Substitutions in a nanobody directed at a DUF4412 protein

The target is a DUF4412 domain-containing protein from Xanthomonadales, possibly one domain of it: MIFARSRAALPRLVFAAALLVSGTALAGPKEDMLALSKKFLALRSYHVTMISSDKRVPKTEMDFVAPDRYRMDSPPMGAQYMIGDTMYMTVDGRTMRIPMPKGMVSQWREPTRVFREVNALQIEALGTEAVNGKPAKKYRFAQSGAQATSTLMWVGADGYPIKMETSGGAGKRAYTMTMFYSRFNDPSIKIDIPK

The starting binder is a 122-residue nanobody (VHH): QVQLVESGGGSVQPGESLRLSCQASGRFSGILIMAWYRQAPGKQRELVARIFIDGSTDYGDSAWGRFTISRDNTRNTVYLQMTSLNVEDTAVYYCNGKFLDERYFFLVEKYWGRGTQVTVSS

Predicted structure:
């Protein structure tokens, strides 16, 4: 129900007058996300707790170590690793090496691709709200199309994302995934290739 | 979801051979393990053979030397070639598989087929 545009519009005039403007240059939401993306790609390590509305998906703890090491722990499954373009996992007491499509994992953090994708997003700033008792700037961004998703992101005072929530799918396949980020640049986070 | 459909069961005489097939269909991003189990009347379900994504295999004691597990990755099908069958091989044979989820590639799910009857009698 949208009638916001059916009333008479006020004339809009572009003033040619020179103004003495001590203007405040405000960064828009897009610039905020580009700056955050640059900062995030420079992280040496971080931790993520992932929670999904899909009951098949257990609570998952993930570590990242730059440039390309991920460890995922989803009890009762054993730890799973993504290192380079290779996934490692233990199934029935045996460590398996599973080659992923070439370049798929490395593209996750390729800067030109990341910045292009951010520039293509529609991004809306939603103000400030608390996350675990700390103020955070909230943003919404969405992709349209056949695989449309909607994402909320909360950015902490340090300029890192501390919470993200993504929704997608339809009907019985609808899902919401919530991610909590922490331990930025924590040197105690280490990931070794499993034997 | 994934469905496993067994075929190739039936009645044979001692010393004869059978080939069982199990085809996987549905939504998944990879097959980690496919296996055959069996359950004779009044007995516990036991491993017969399994094949891992890397092509390596394990056999249960009852199958060693007589049965061969193999796989056609293009058809998502696993086979159990059974030779030198005897009356103790009479059982329902079940396909079992461990699959990577289509959306959450770190999620492993287990599925069972409905089973196929193998009867060895003279």
């Amino acid at each position: 129900m949208i009638f916001a545009r059916s009333r008479a519009a006020l004339p809009r005039l572009v003033f040619a007058a020179a103004l003495l403007v001590s203007g405040t240059a405000l960064a828009g939401p897009k610039e905020d996300m580009l700056a955050l993306s640059k900062k995030f790609l420079a992280l040496r390590s971080y931790h993520v707790t992932m929670i999904s509305s899909d009951k098949r998906v257990p609570k998952t703890e993930m570590d990242f170590v730059a440039p390309d090491r991920y460890r995922m722990d989803s009890p009762p499954m054993g730890a799973q690793y993504m290192i380079g373009d290779t996934m490692y996992m233990t199934v029935d007491g045996r460590t398996m090496r599973i080659p992923m499509p070439k370049g798929m994992v490395s593209q996750w953090r390729e800067p030109t691709r990341v910045f292009r994708e951010v520039n293509a997003l529609q991004i809306e700033a939603l103000g400030t709200e608390a996350v675990n008792g700390k103020p955070a700037k909230k943003y919404r961004f969405a992709q349209s199309g056949a695989q449309a998703t909607s994402t909320l992101m909360w950015v902490g005072a340090d300029g890192y994302p501390i919470k993200m929530e993504t929704s997608g799918g339809a009907g019985k396949r609808a899902y919401t995934m919530t991610m909590f980020y922490s331990r930025f640049n924590d040197p105690s986070i280490k990931i070794d290739i499993p034997k | 979801q994934v469905q496993l459909v067994e075929s190739g069961g039936g009645s044979v005489q001692p010393g004869e051979s059978l080939r069982l097939s199990c085809q996987a269909s549905g939504r998944f991003s990879g097959i980690l393990i496919m296996a055959w189990y069996r359950q004779a009347p009044g007995k516990q379900r036991e491993l017969v053979a399994r094949i891992f994504i890397d092509g390596s295999t394990d056999y249960g004691d009852s199958a060693w030397g007589r049965f061969t597990i193999s796989r056609d990755n293009t058809r998502n099908t696993v086979y159990l070639q059974m030779t030198s069958l005897n009356v103790e091989d009479t059982a329902v044979y079940y396909c079992n598989g461990k699959f990577l989820d289509e959306r959450y590639f770190f999620l492993v799910e287990k599925y069972w087929g409905r089973g196929t009857q193998v009867t060895v009698s003279s």

The site centres on target strands rich in methionine, including M72, M77, M87, M89, M96 and M177, with charged loop residues such as R56 and D92 nearby. The nanobody starts with all three CDR loops in contact. Residues are numbered sequentially along each chain, without an antibody numbering scheme. However plausible they seem, the structures and binding effects described here are computed and have not been measured. Each variant is compared with the parent sequence, the best design up to that point.

1. Y104->H changes a CDR3 tyrosine that hydrogen-bonds to target S52 and lies against target D54, V57 and M177. The modelled interaction gets stronger, and this variant becomes the parent sequence. Histidine keeps the hydrogen bond and rests on S52 and V57. The pose shifts, taking binder L32 from target M89 and M96 to M87 and M100, and binder I33 from target V91 to I98. The smaller ring may let the nanobody settle differently while preserving a polar anchor.

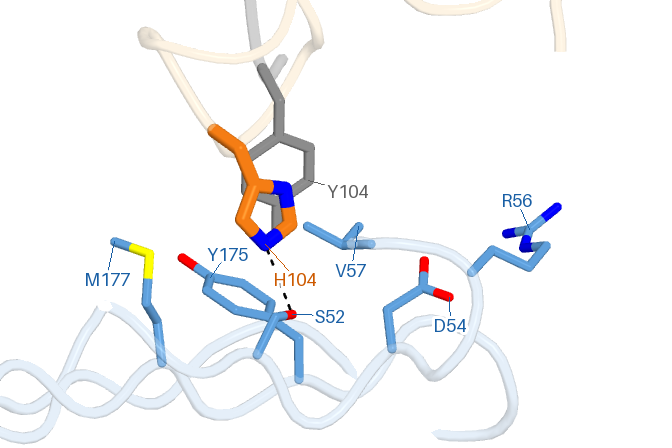
Y104->H near target S52, V57 and M177, with the old side chain gray, the new one orange and target residues blue. The close-ups each come from a single predicted structure, whose polar contacts are dashed; the text goes by what most predictions agree on, which may be fewer bonds.

2. In CDR3, E102->Q removes the charge from a salt bridge with target R173. Predicted binding is essentially unchanged, so the parent sequence stays. Glutamine only grazes target S6 and P11, and binder R103 loses its hydrogen bond to the R173 backbone. The salt bridge appears dispensable, perhaps because water weakens exposed charge pairs.

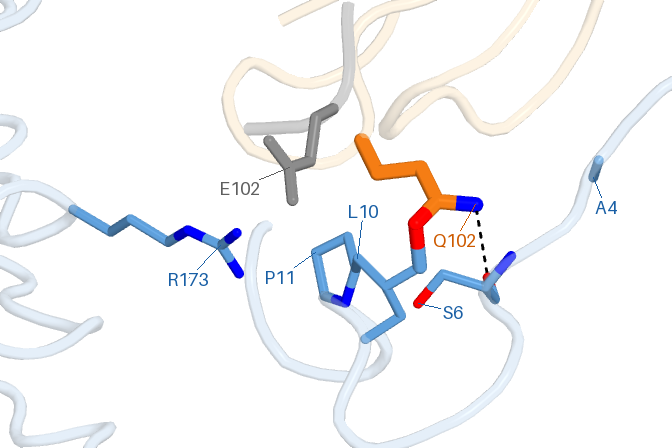
E102->Q, shown with target S6, P11 and R173.

3. R50->K shortens a CDR2 side chain that rests on target M96. The modelled interaction holds steady, and arginine is retained. Lysine forms a salt bridge with target D92, while a shift in pose returns binder L32 to target M89 and binder I33 to target V91. The contacts gained seem to balance those lost.

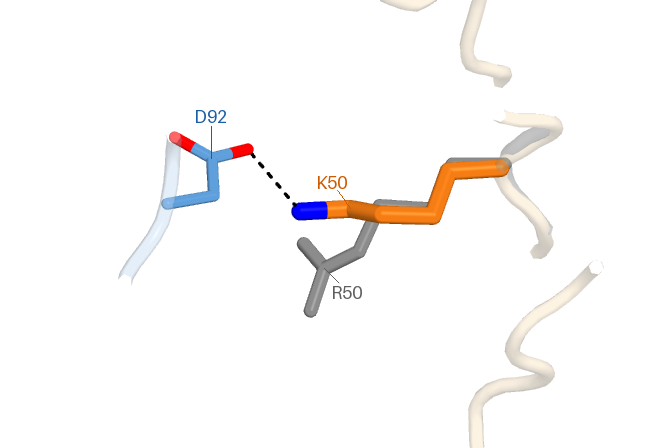
R50->K beside target D92, with the old binder laid onto the new pose.

4. R27->E reverses the charge of a CDR1 residue lying against target R173, which is also positive. The result is a weaker modelled interaction, and the variant is dropped. Glutamate finds no lasting contact, and the pose moves, pulling binder L32 and I33 from their partners in the parent. Arginines can stack despite their like charges, and that packing may be worth more than relief from repulsion.

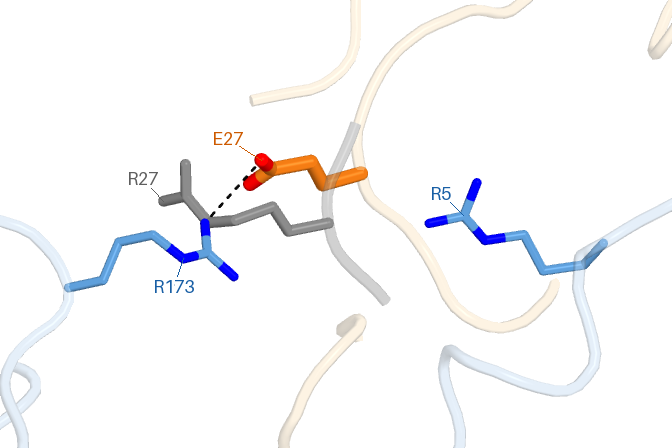
R27->E with target R5 and R173.

5. F106->L replaces a CDR3 ring seated among target M50, T60 and M72. The modelled interaction gets weaker, so phenylalanine stays. In a shifted pose, leucine touches M72 and target M82 but neither M50 nor T60, and binder L107 leaves target M77. A broad aromatic face probably fills this methionine-lined patch better than a short branched chain.

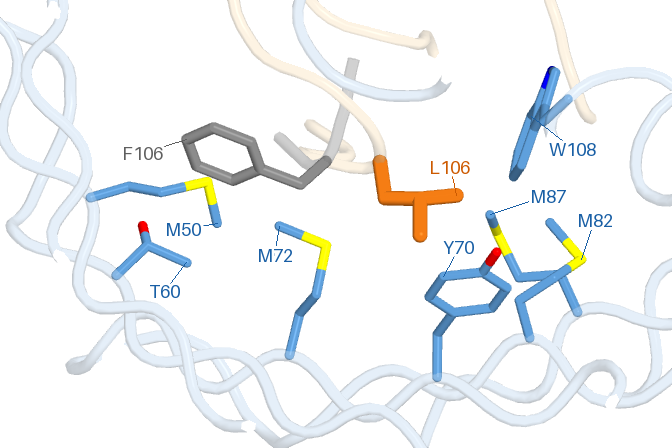
L in place of F at binder position 106, among target M50, T60, M72 and M82.

6. L100->R puts a long, charged side chain where CDR3 makes only slight contact with target M87. No real change in predicted binding follows, and the parent sequence stands. Arginine merely brushes target M100, suggesting that this position sits at the margin of the interface.

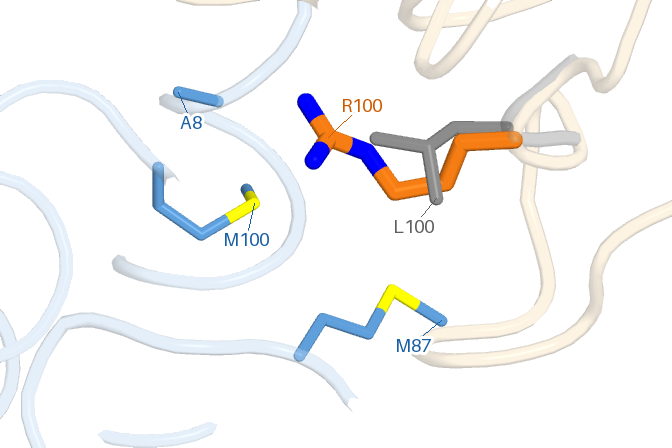
L100->R with target A8, M87 and M100.

7. L100->N exchanges the same leucine, lightly touching target M87, for a small amide. Here the modelled interaction weakens, and the substitution is discarded. The variant cannot be placed reliably on the target, so no contacts are available to explain the loss.

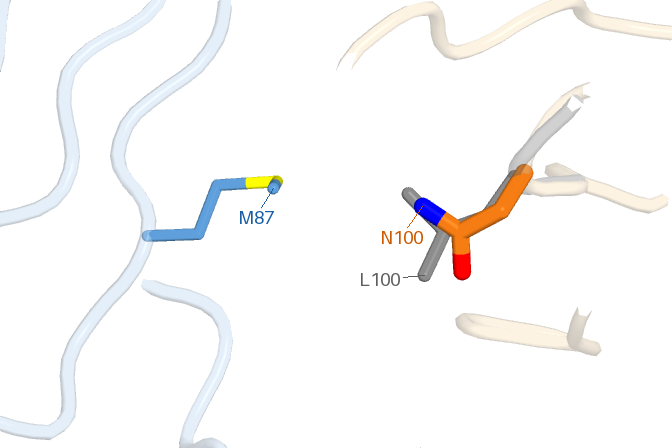
L100->N near target M87, with the variant laid onto the parent's pose.

8. L100->Y brings an aromatic ring to that glancing contact with target M87. The modelled interaction is about as strong as before, and leucine remains. Tyrosine lies against target M100 and M104, and binder R50 pairs with target D92. However, the altered pose breaks the polar links from binder E102 and R103 to target R173, which may cancel the gains.

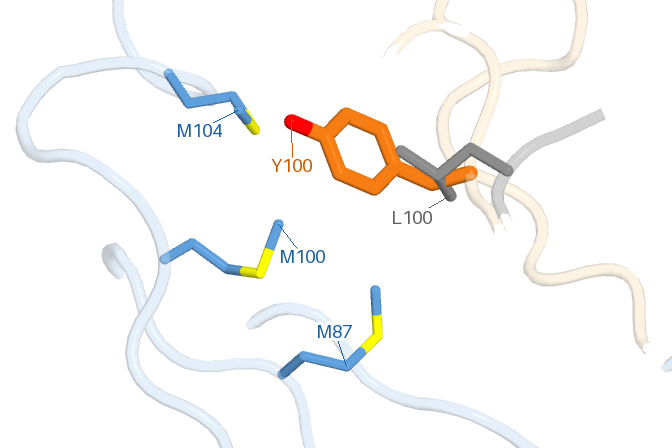
L100->Y with target M87, M100 and M104.

9. L100->G removes the side chain that skims target M87. Predicted binding stays level, leaving the parent sequence in place. Glycine makes no persistent contact. Since glycine, arginine and tyrosine are all tolerated, neither size nor hydrophobicity readily accounts for the asparagine result.

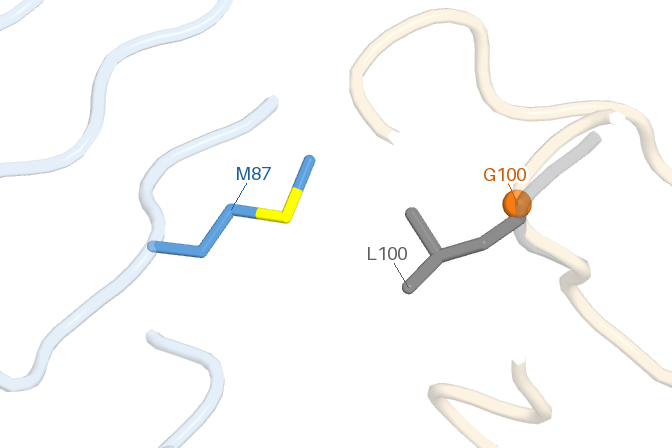
L100->G beside target M87.

10. In CDR1, I33->Y enlarges a residue that sits against target I98. This weakens the modelled interaction and is not kept. Tyrosine loses I98 and scarcely reaches target V91. The compact isoleucine probably matches its aliphatic partner in a way that a long, flat ring cannot.

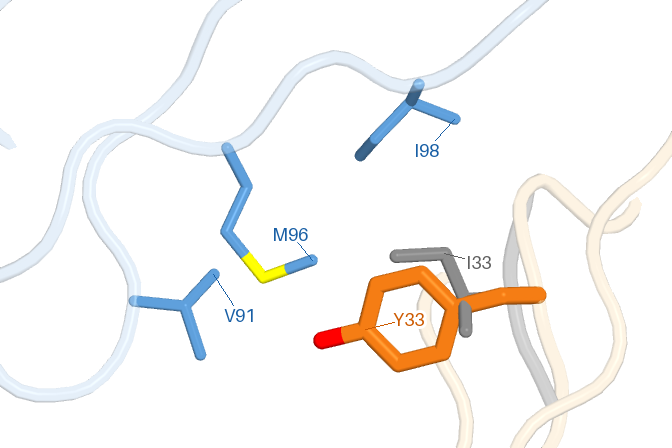
I33->Y with target V91, M96 and I98.

11. R103->K alters a CDR3 arginine that hydrogen-bonds to the backbone of target R173 and, despite the like charge, lies against that residue as well as target Y175. The modelled interaction becomes weaker, so arginine stays. Lysine keeps the hydrogen bond but loses the packing, and the shifted pose separates binder F52 and I53 from target P99 and P101. The flat guanidinium group likely offers a stacking surface that lysine lacks.

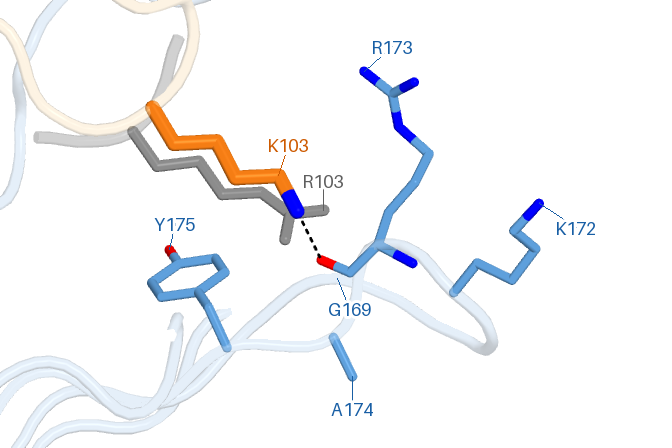
R103->K with target R173 and Y175.

12. R50->M + R103->D + H104->V + F106->I changes one CDR2 and three CDR3 residues. In the parent, R50 touches target M96, R103 touches target R173 and Y175, H104 touches target S52 and V57, and F106 touches target M50, T60 and M72. The modelled interaction is far weaker, and the set is rejected. No dependable pose emerges. Losing several anchors at once is a plausible cause, but their shares cannot be separated.

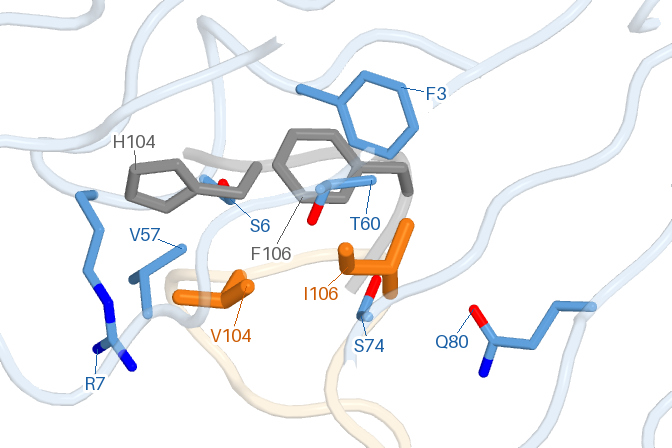
F106->I and H104->V with target V57, T60, S74 and Q80.

13. I53->Q + D54->T + F105->Y + F106->L spans two loops. In CDR2, I53 rests on target M100 and P101, and D54 on target P99. In CDR3, F105 meets target W108, and F106 occupies the patch around target M50. Predicted binding falls sharply, and none of the four is kept. The nanobody's placement is too uncertain to give contacts. F106->L is unfavorable alone and may contribute, though the other substitutions are not tested singly.

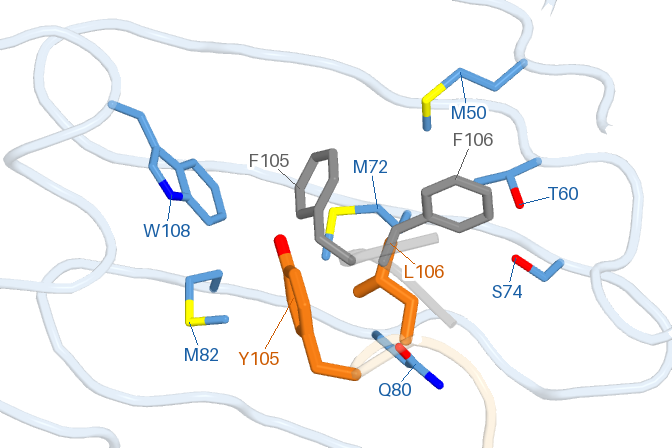
F106->L and F105->Y with target M50, T60, M72 and W108.

14. L32->F + D54->Y + F105->I + V108->Q involves all three CDRs. Binder L32 contacts target M87 and M100, D54 contacts target P99, F105 contacts target W108, and V108 contacts target Q80, M87 and M89. A much weaker modelled interaction rules this variant out. It has no trustworthy pose, so crowding by the new rings and lost hydrophobic contact at position 108 are only possible explanations.

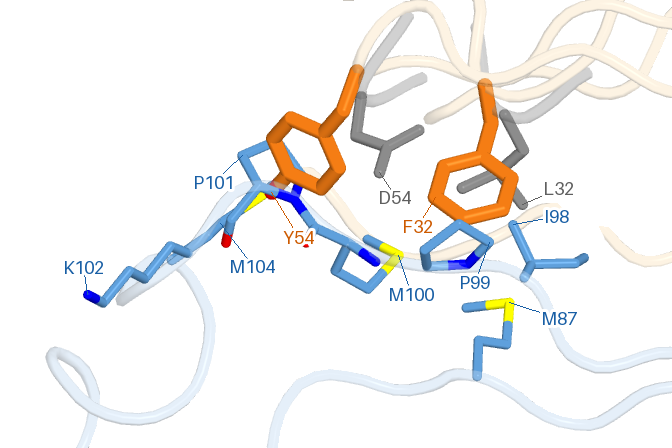
D54->Y and L32->F near target M87, P99 and M100, with the variant laid onto the parent's pose.

15. L107->I moves the branch point of a CDR3 side chain that touches target V57 and M77. The modelled interaction gets weaker, and leucine is retained. Isoleucine keeps V57 but loses M77. Branching closer to the backbone may reduce the target surface that this residue can cover.

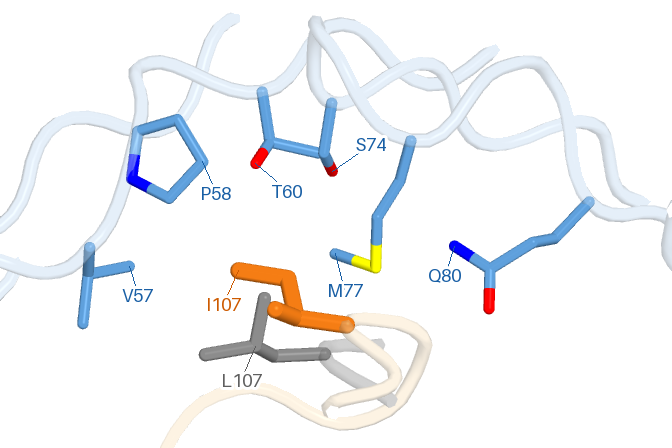
L107->I with target V57, P58 and M77.

16. L107->Y places a phenol ring at the same contact with target V57 and M77. The modelled interaction gets far stronger, making this the new parent sequence. Tyrosine lies along target R56, V57 and P58 and hydrogen-bonds to the R56 backbone. Binder R50 also gains a salt bridge with target D92, and binder F106 trades target M72 for M177. Tyrosine probably suits this loop because it supplies both a broad packing surface and a hydrogen bond.

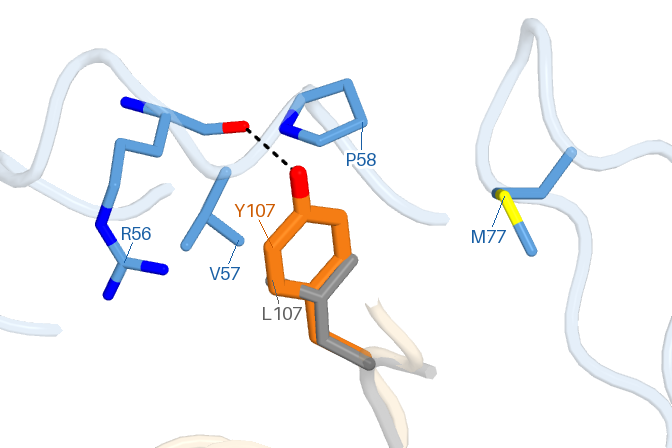
L107->Y with target R56, V57, P58 and M77.

17. G30->D + K98->F + F105->P + F106->Y combines one CDR1 and three CDR3 substitutions. Binder G30 has no stable contact, K98 touches target V91, and F105 touches target W108. Binder F106 sits among target M50, V57, T60 and M177, with a backbone hydrogen bond to target Q80. Together they strengthen the modelled interaction, and all four enter the parent sequence. F98 spreads over target M77, M89 and V91, while Y106 keeps the earlier packing and adds target F15, without the Q80 bond. D30 just grazes target M104, and P105 just grazes F15. Added aromatic contact with hydrophobic surface is a plausible reason, but no single substitution can be credited.

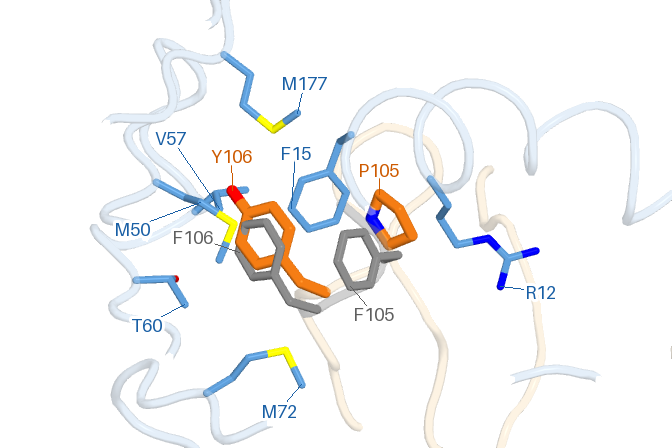
F106->Y and F105->P with target F15, M50, V57, T60 and M177.

18. D30->E + F52->Y + D54->Y + D101->F again alters all three CDRs. Binder D30 brushes target M104, F52 covers target M96, I98 and P99, D54 touches target P99 and P101, and D101 forms a salt bridge with target R56. The modelled interaction weakens greatly, and the parent sequence is kept. E30 hydrogen-bonds to the backbone of target S6, both new tyrosines miss P99, and F101 lies on target D54, R56 and V57. Binder framework residue Y37 also loses its hydrogen bond to target D92. The new packing may not repay the lost polar links, though the individual effects are unknown.

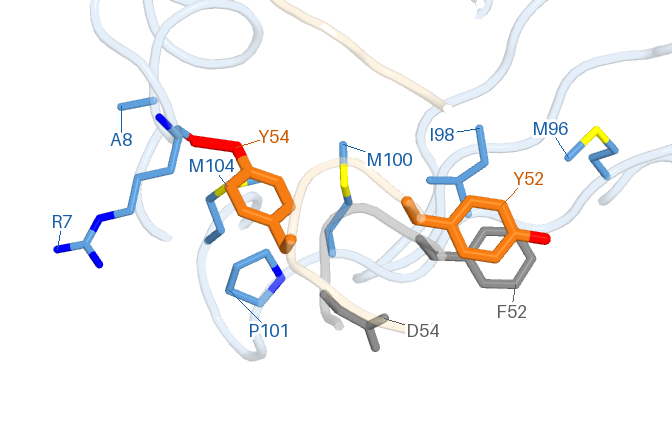
D54->Y and F52->Y with target M96, I98, M100 and P101.

The best design overall is variant 17, which carries G30->D + K98->F + Y104->H + F105->P + F106->Y + L107->Y. Its predicted binding is far stronger than that of the starting nanobody, and its interface is modelled with confidence.

Its sequence is: QVQLVESGGGSVQPGESLRLSCQASGRFSDILIMAWYRQAPGKQRELVARIFIDGSTDYGDSAWGRFTISRDNTRNTVYLQMTSLNVEDTAVYYCNGFFLDERHPYYVEKYWGRGTQVTVSS

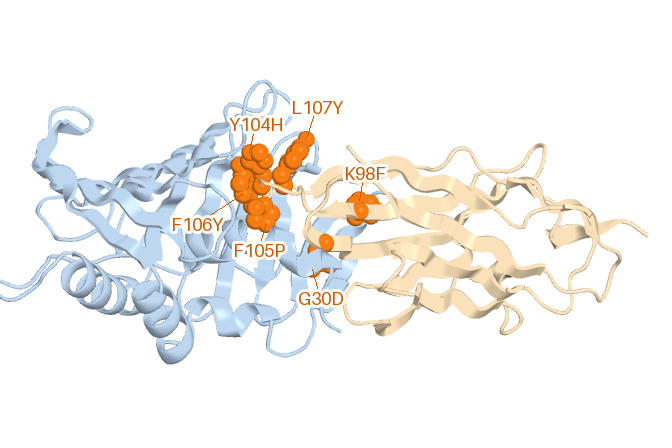
The whole final complex, with the target pale blue, the binder pale orange and side chains that differ from the start shown as orange spheres.

For this target, the predictions favor an interface carried largely by CDR3 rings. The clearest preference is tyrosine at binder position 107, along target R56 to P58. Position 104 suits a compact polar ring that hydrogen-bonds to target S52, and position 106 suits an aromatic ring near target M50 and T60. Phenylalanine at 98 fits over target M77, M89 and V91, although it is tested only in combination. Arginines at binder 27 and 103 are favored against target R173, as is isoleucine at 33 against target I98. The best design also retains CDR2 packing along target M96 to P101 and salt bridges to target R56 and D92.

Binder positions 50, 100 and 102 allow some variation without predicted gain. The predictions disfavor leucine at 106, isoleucine at 107, tyrosine at 33, asparagine at 100, glutamate at 27 and lysine at 103. They also caution against replacing several established contacts at once, which usually weakens the modelled interaction greatly.